# Substitutions in an antibody against a thioesterase domain-containing protein

Target, a thioesterase domain-containing protein from Bdellovibrionota: MSVAQPVNPFLAQMGIKLLKWEEGYAEFEMPIQTWHMNRQGALQGGVVSTLVDAACGYAGFYAPPGQPEVHGVTITLNVNFVSSTNSGVLKAVAKKIGGGRKIFFSEAQVFTETGVLIASGQGSFKYRTK

Starting antibody Fv, numbered sequentially along each chain: VH: QVQLLESGGKLVKPGGSLRLSCAASGFTFSNGGMIWIRQAPGKGLEWISYIGADGSNTIYADSLMGRFTISRDNAKNSLYLQMNSLRTEDTAVYYCARSQRIYHPGSFSVYVFVHWGQGTLVTVSS VL: DIVMTQSPLSLPVTPGEPASISCRSSQSSSAIFGKNRLEWYLQKPGQSPQLLIYLASNRLSGVPDRFSGSGSGTDFTLKISRVEAEDAGVYYCMQVVNDLFTFGGGTKVEIK

In silico complex, binder last:
Amino acid sequence: MSVAQPVNPFLAQMGIKLLKWEEGYAEFEMPIQTWHMNRQGALQGGVVSTLVDAACGYAGFYAPPGQPEVHGVTITLNVNFVSSTNSGVLKAVAKKIGGGRKIFFSEAQVFTETGVLIASGQGSFKYRTK
Amino acid sequence: QVQLLESGGKLVKPGGSLRLSCAASGFTFSNGGMIWIRQAPGKGLEWISYIGADGSNTIYADSLMGRFTISRDNAKNSLYLQMNSLRTEDTAVYYCARSQRIYHPGSFSVYVFVHWGQGTLVTVSS
Amino acid sequence: DIVMTQSPLSLPVTPGEPASISCRSSQSSSAIFGKNRLEWYLQKPGQSPQLLIYLASNRLSGVPDRFSGSGSGTDFTLKISRVEAEDAGVYYCMQVVNDLFTFGGGTKVEIK
Repeated sequence: MSVAQPVNPFLAQMGIKLLKWEEGYAEFEMPIQTWHMNRQGALQGGVVSTLVDAACGYAGFYAPPGQPEVHGVTITLNVNFVSSTNSGVLKAVAKKIGGGRKIFFSEAQVFTETGVLIASGQGSFKYRTK
Repeated sequence: QVQLLESGGKLVKPGGSLRLSCAASGFTFSNGGMIWIRQAPGKGLEWISYIGADGSNTIYADSLMGRFTISRDNAKNSLYLQMNSLRTEDTAVYYCARSQRIYHPGSFSVYVFVHWGQGTLVTVSS
Repeated sequence: DIVMTQSPLSLPVTPGEPASISCRSSQSSSAIFGKNRLEWYLQKPGQSPQLLIYLASNRLSGVPDRFSGSGSGTDFTLKISRVEAEDAGVYYCMQVVNDLFTFGGGTKVEIK
């Protein structure tokens, strides 16, 4: 399924759009805007980290259509900022890489439209207990 | 059906200028990036420039030395290449191509160039 | 500076026989979780290029299964298990590295 879907208000305000969401996989895009920049004219690390967190989390919190939502929290997030850009669209791709019933692990990579690696990261996430 | 149609190729003298157009139809033009590629007679393919979906993120091959400008008008479904200070080595068939997202089963989508125009010939000669 | 080297430059092939084309890059391409962004294109006589293979080994929908791609890092191969007359043309590899789209010099496949 490859349909842009609503995300929470914070992600929506950032311009972050969910493009693909399947079991163990998530893809996001974010058009770069001037307010995403730090004072040096480079992408603010927090903006890129938000994209990594969203992609990693969605990859493991997948709920099939018609099923109850799966929720949880981020435990850890590590982001390596490999390079930067100041225009265009960022694409984040993430996959779930392991876990159990309570905790999962994901990794993500963020690219420009032409495939330049901007950041890579990993995270651990905890499912909400019910 | 998806179509890309280049136009504007003609004979020009060295030092001259020329603007190429690429008219798009059969898809949502604003959803993807576009490229220009050229092929000199009897030679291989050479990438010229890339432009992102919203008209930002323009990238050029170093060999152009700032002589060409890529642009797009998403309201008119059109891609352009402004060529200045033309040289004889710019003689080529110029193609436009569309960046299209292709879904890889059980994994991530990727952007590739599936649809190409038929090309327009630019000849730079005295 | 990225250089994509293809070999052979020309490959005459008898119909029904296999063909193999090599592409070597001076730098490793961008990868998505270990899969290199290496593409193979065919340009038949008088036609625009057409995509055959993406991500080094994935066939585009509609491409016959006699075409296969392999390789990683800097060395890639396109194989045609049983060449047909319609396979004649020039084959190009292409890679995106650091915002640069670089084509190989091409391999001309001729049907004898």

None of these binders has been made or tested; all structures and binding effects are computed predictions.

## Trial 1

Problem: Heavy-chain S109, in CDR-H3, hydrogen-bonds to target E27 and K91 through both backbone and side chain. Is a colleague right that S109->R binds more poorly than the starting design, our first reference?

Solution: Yes, predicted binding is weaker, and the variant finds no reliable placement. Arginine is probably too long for the spot that serine fills.

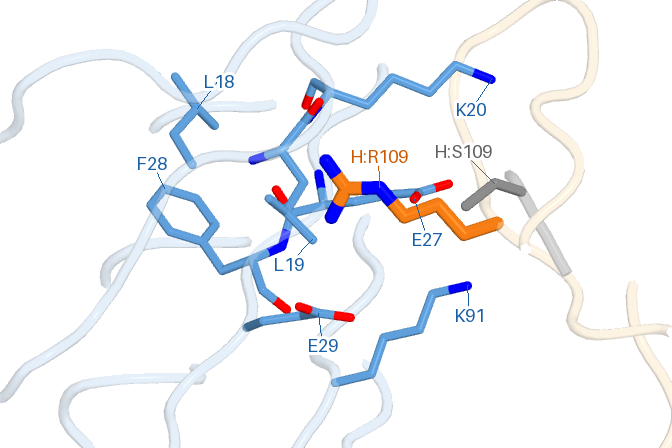
Heavy-chain S109->R is overlaid on the reference pose near target E27 and K91, with the old side chain gray, the new one orange and target residues blue. In every panel, a dashed line is a polar contact in that particular model; the description keeps to bonds found in a majority of the models.

## Trial 2

Problem: Heavy-chain F108, in CDR-H3, packs against target Y25 and V93. How does binding shift, if at all, with F108->P?

Solution: Predicted binding shifts upward, and this variant becomes the reference. Proline only grazes target Y25 and E27, while light-chain F33 gains target Y25 and loses A108. Proline may stiffen the loop and leave room for F33.

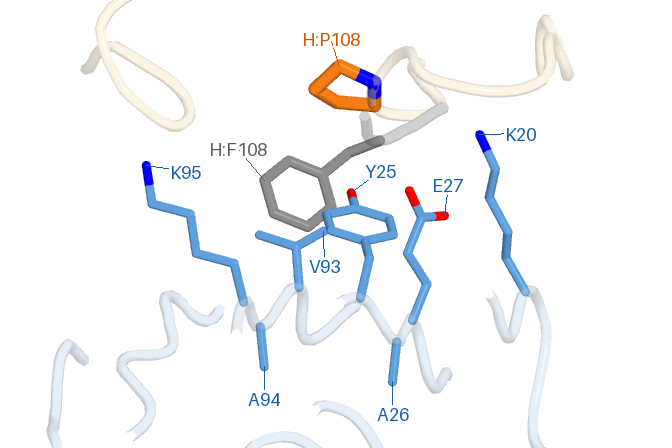
Heavy-chain F108->P is shown with target Y25, E27 and V93.

## Trial 3

Problem: In CDR-H3, heavy-chain Y103 rests on target K20, and heavy-chain S109 bonds to target E27 and K91. Does binding survive Y103->N + S109->N intact?

Solution: No, it is predicted to weaken, so the reference stays. Both asparagines hydrogen-bond to target K20, and N109 still holds E27, but the K91 bonds disappear. Light-chain F33 also leaves target Y25. Losing K91 may be the cost, though either substitution could contribute.

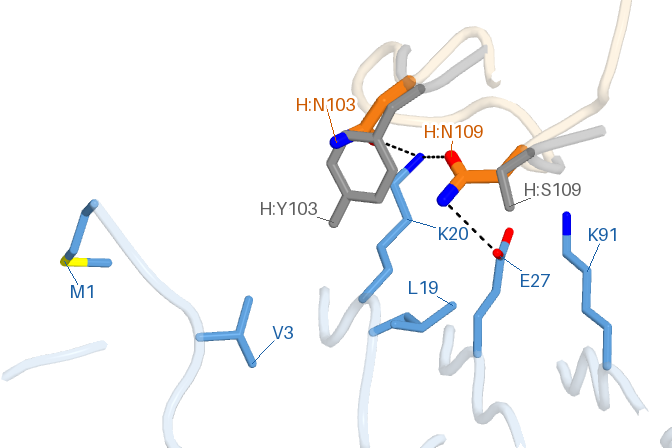
Heavy-chain Y103->N + S109->N is shown with target K20, E27 and K91.

## Trial 4

Problem: In CDR-L3, light-chain D99 hydrogen-bonds to target T114, and light-chain F101 packs against it. Is D99->F + F101->Y likely to hurt the interaction?

Solution: Yes, predicted binding falls sharply, with no dependable pose, and the pair is dropped. Phenylalanine cannot make aspartate's side-chain hydrogen bond, and both replacements add bulk, which may crowd T114.

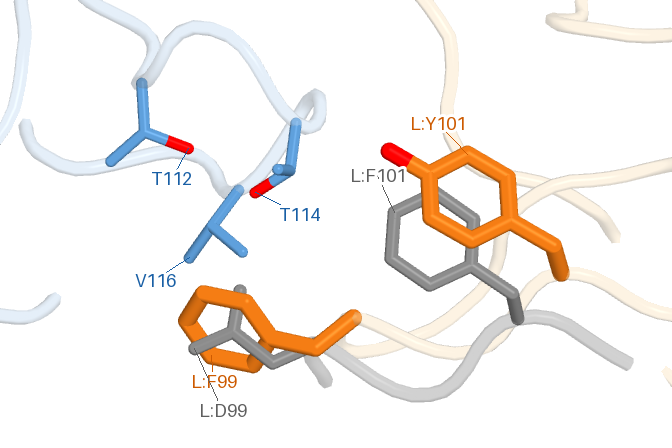
Light-chain D99->F + F101->Y is shown with target T112, T114 and V116.

## Trial 5

Problem: Light-chain R37, in CDR-L1, lies against target G115, and light-chain D99 hydrogen-bonds to target T114. Does R37->F + D99->N sacrifice binding strength?

Solution: No, predicted strength improves, and both substitutions enter the reference. F37 packs on target F111. N99 keeps a hydrogen bond to T114, adds a backbone-to-backbone one and touches target V116, although heavy-chain G106 loses its bond to target E22. Neutral side chains plausibly suit this uncharged patch.

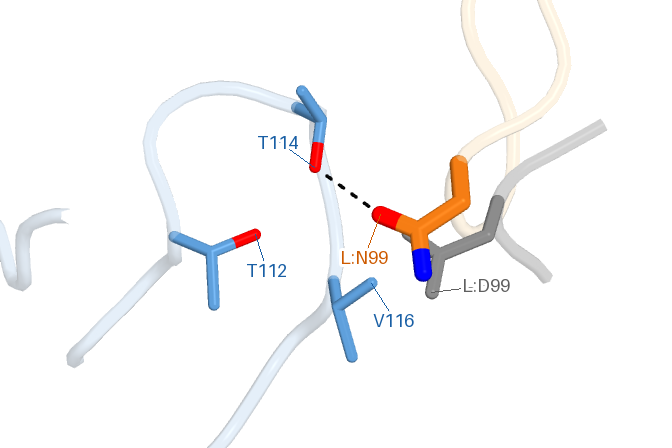
Light-chain D99->N is shown with target T112, T114 and V116.

## Trial 6

Problem: Heavy-chain Y50, in CDR-H2, hydrogen-bonds to target E113 and packs on E113 and T114. Heavy-chain Y103 now touches target S2. How does Y50->V + Y103->T change binding?

Solution: It severely erodes predicted binding and leaves the pose uncertain, so the reference stands. Valine lacks tyrosine's reach and hydroxyl, a likely cause, though T103 may share the blame.

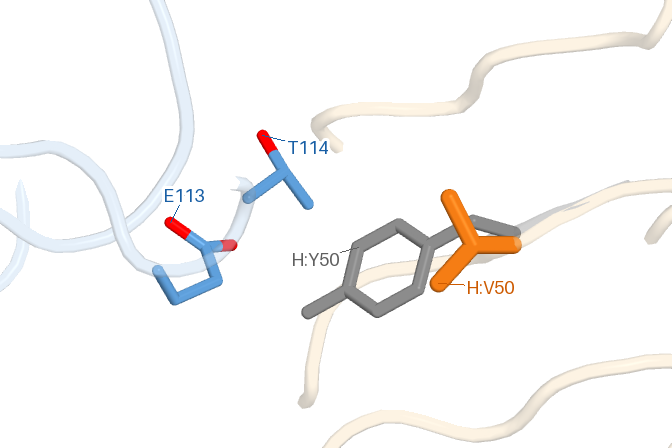
Heavy-chain Y50->V is overlaid on the reference pose beside target E113 and T114.

## Trial 7

Problem: Heavy-chain Y50 holds target E113 and T114, while heavy-chain P108 brushes target Y25 and E27. A colleague thinks Y50->F + P108->R binds more poorly than the reference. Is that so?

Solution: Yes, far more poorly in the prediction, which yields no trustworthy pose. Neither substitution is kept. Phenylalanine retains the ring but not the hydroxyl that can bond to E113, while arginine removes proline's rigidity. Either could matter.

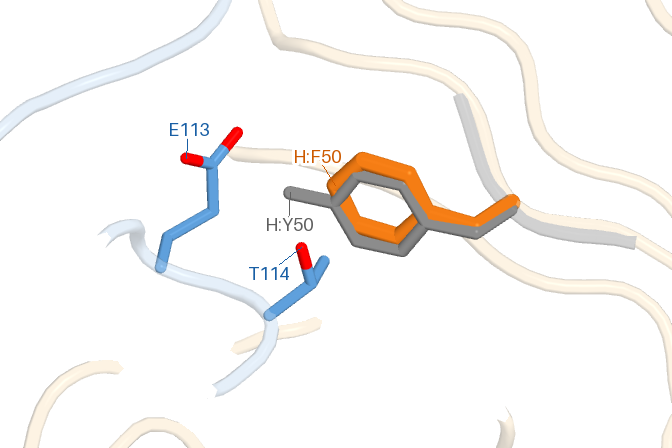
Heavy-chain Y50->F is overlaid on the reference pose beside target E113 and T114.

## Trial 8

Problem: In CDR-H3, heavy-chain R101 forms a salt bridge with target E29 and packs on L19. Heavy-chain Y103 touches target S2. Which way, if any, does R101->W + Y103->S move binding?

Solution: Predicted binding hardly moves, and the reference is retained. W101 packs on target L19 and K91, and S103 skims K20. Heavy-chain G106 regains target E22, while heavy-chain N57 loses a bond to target S87. The new contacts may offset the missing salt bridge.

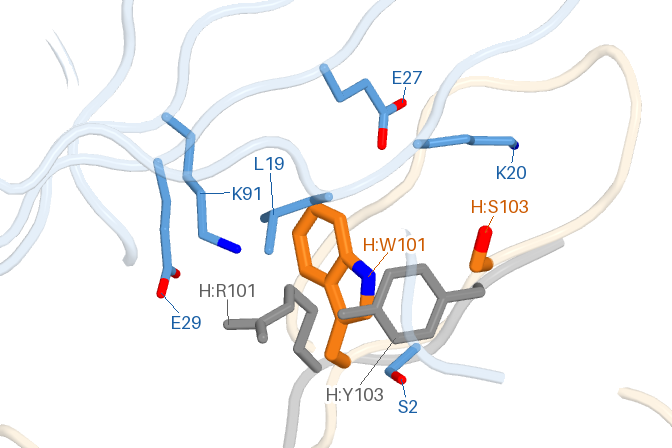
Heavy-chain R101->W + Y103->S is shown with target L19, K20, E29 and K91.

## Trial 9

Problem: Heavy-chain Y111, in CDR-H3, hydrogen-bonds to target E29 and packs on E113. Does binding come through Y111->D intact?

Solution: No, predicted binding weakens, and tyrosine stays. Aspartate scarcely reaches E113 and loses the E29 bond. Heavy-chain N57 also loses a bond to target S87, and heavy-chain R101 leaves target L19. A short, negative side chain probably fits poorly near these glutamates.

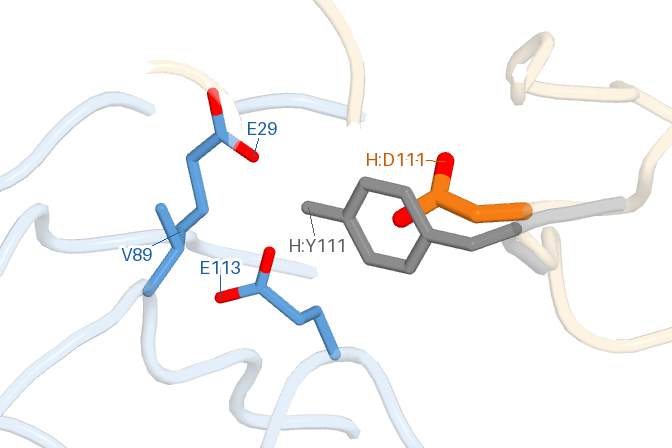
Heavy-chain Y111->D is shown with target E29, V89 and E113.

## Trial 10

Problem: Heavy-chain Y103 touches target S2, and light-chain S30, in CDR-L1, hydrogen-bonds to the backbone of target G115. Is heavy-chain Y103->F + light-chain S30->L likely to hurt the interaction?

Solution: No, it is predicted to help, and both are carried forward. F103 packs on target L19, and L30 on G115. Heavy-chain S109 and Y111 gain contacts with target K91, light-chain I32 trades target V93 for Q109, and heavy-chain N57 loses a backbone bond to target S87. Added nonpolar packing may explain the gain.

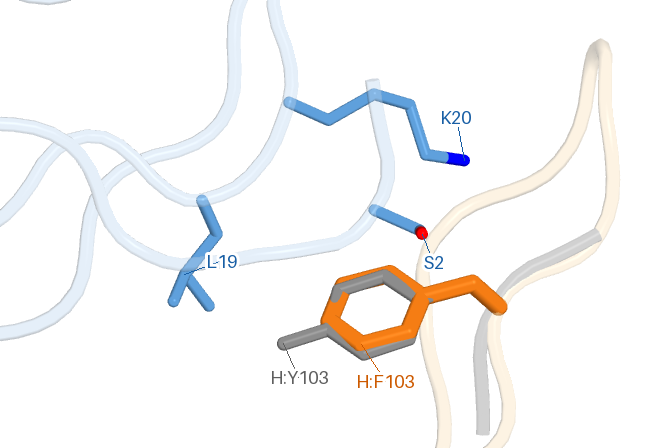
Heavy-chain Y103->F is shown with target S2, L19 and K20.

## Trial 11

Problem: Heavy-chain S107, in CDR-H3, bonds through its backbone to target K20. Light-chain V97, in CDR-L3, grazes target T114 and G115. Does heavy-chain S107->T + light-chain V97->A sacrifice strength?

Solution: Yes, predicted strength drops, so the reference holds. Both positions keep their contacts, which leaves the loss unexplained locally. Elsewhere, light-chain L30 gains target F111, but heavy-chain Y111 and light-chain I32 and F33 lose packing on target K91, Q109 and A108, respectively. The loops may have shifted.

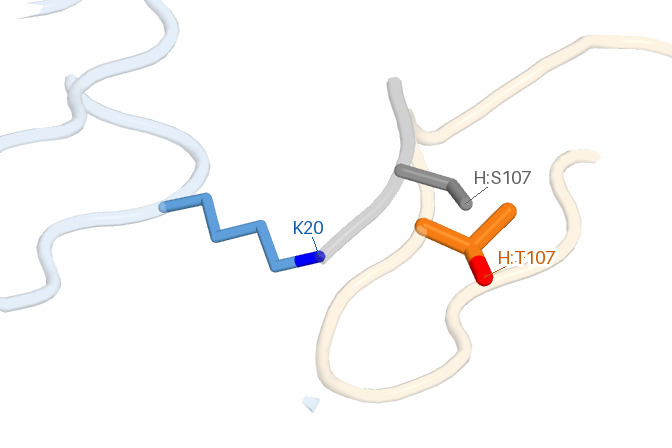
Heavy-chain S107->T is shown with target K20.

## Trial 12

Problem: Heavy-chain S107 bonds to target K20, and light-chain N98, in CDR-L3, pairs backbone to backbone with target G115. What does heavy-chain S107->W + light-chain N98->V do to binding?

Solution: It greatly reduces predicted binding, no convincing pose emerges, and the pair is set aside. Bulky or branched side chains may distort the loop shapes these backbone bonds need.

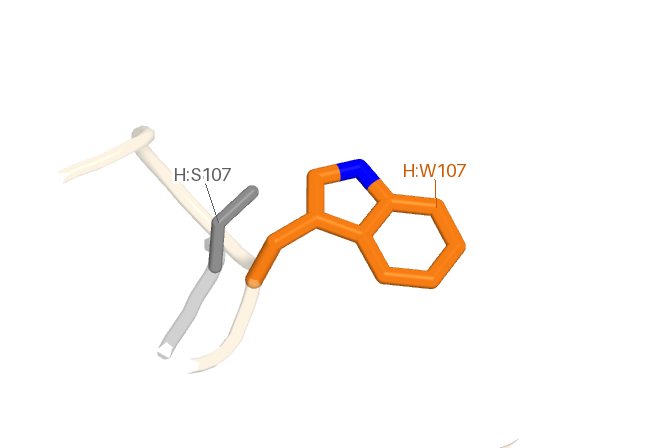
Heavy-chain S107->W is shown with no target residue near enough to draw.

## Trial 13

Problem: Heavy-chain S99, in CDR-H3, has no lasting target contact, and light-chain A31, in CDR-L1, just brushes target Q109. Is a colleague right that heavy-chain S99->R + light-chain A31->V binds more poorly than the reference?

Solution: No, it is predicted to bind more strongly and becomes the reference. R99 hydrogen-bonds to the backbone of target E113, V31 still only brushes Q109, and light-chain L30 gains target F111. Arginine's reach is a plausible reason, but valine may help too.

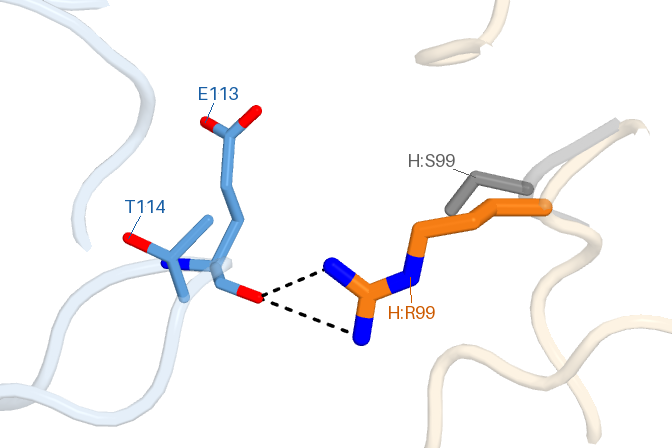
Heavy-chain S99->R is shown with target E113 and T114.

## Trial 14

Problem: Heavy-chain N57, in CDR-H2, bonds to target S87 and packs on S87 and G88. Light-chain F33, in CDR-L1, covers target Y25, V93 to K95 and E107 to Q109. How does binding shift, if at all, with heavy-chain N57->K + light-chain F33->I?

Solution: Predicted binding stays about level, and the reference is unchanged. K57 trades the S87 bond for a salt bridge with target E113 and a bond to T114. I33 packs only on V93 and K95, with a backbone bond to Q109, and heavy-chain S107 gains a bond to target Y25. Polar gains may balance lost packing.

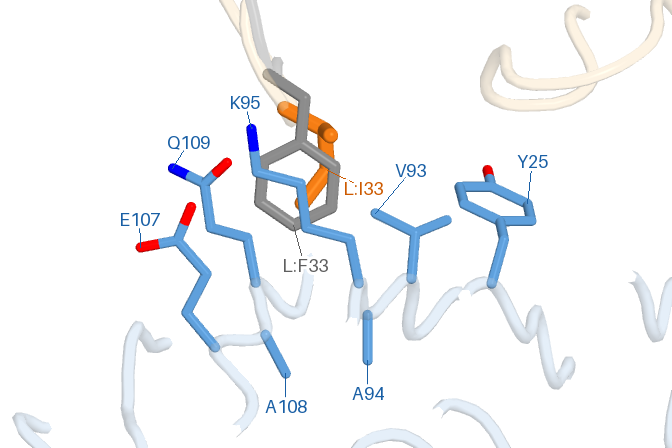
Light-chain F33->I is shown with target Y25, V93, K95 and Q109.

## What this target wants

The best design, from trial 13, is: VH: QVQLLESGGKLVKPGGSLRLSCAASGFTFSNGGMIWIRQAPGKGLEWISYIGADGSNTIYADSLMGRFTISRDNAKNSLYLQMNSLRTEDTAVYYCARRQRIFHPGSPSVYVFVHWGQGTLVTVSS VL: DIVMTQSPLSLPVTPGEPASISCRSSQSSLVIFGKNFLEWYLQKPGQSPQLLIYLASNRLSGVPDRFSGSGSGTDFTLKISRVEAEDAGVYYCMQVVNNLFTFGGGTKVEIK

It carries heavy-chain S99->R + Y103->F + F108->P and light-chain S30->L + A31->V + R37->F + D99->N. Its modelled interface is confident, and it is predicted to bind far better than the start.

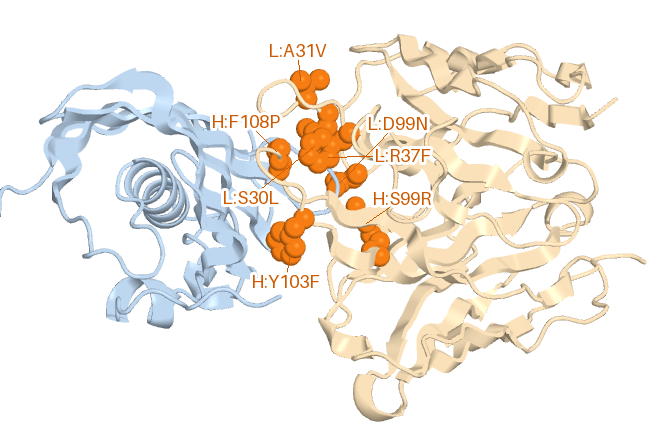
The final complex is shown with the target pale blue, the binder pale orange and the substituted side chains as orange spheres.

Along the target's strands, the predictions favor heavy-chain serine at 109 for E27 and K91, tyrosine at 111 for E29, and proline at 108. Around target E113 and T114, they favor heavy-chain Y50 and R99, with a small, neutral hydrogen-bonding residue at light-chain 99. Nonpolar side chains suit heavy-chain 103, against target L19, and light-chain 30 and 37, against target F111. Many of these preferences come from paired substitutions, so individual credit is uncertain.

Heavy-chain 57 and 101 and light-chain 33 appear to allow trade-offs. The predictions argue against enlarging heavy-chain S109 or putting acid at heavy-chain 111. Less directly, they discourage replacing heavy-chain Y50, altering the backbone-bonded heavy-chain S107 and light-chain N98, or adding bulk to CDR-L3 beside target T114.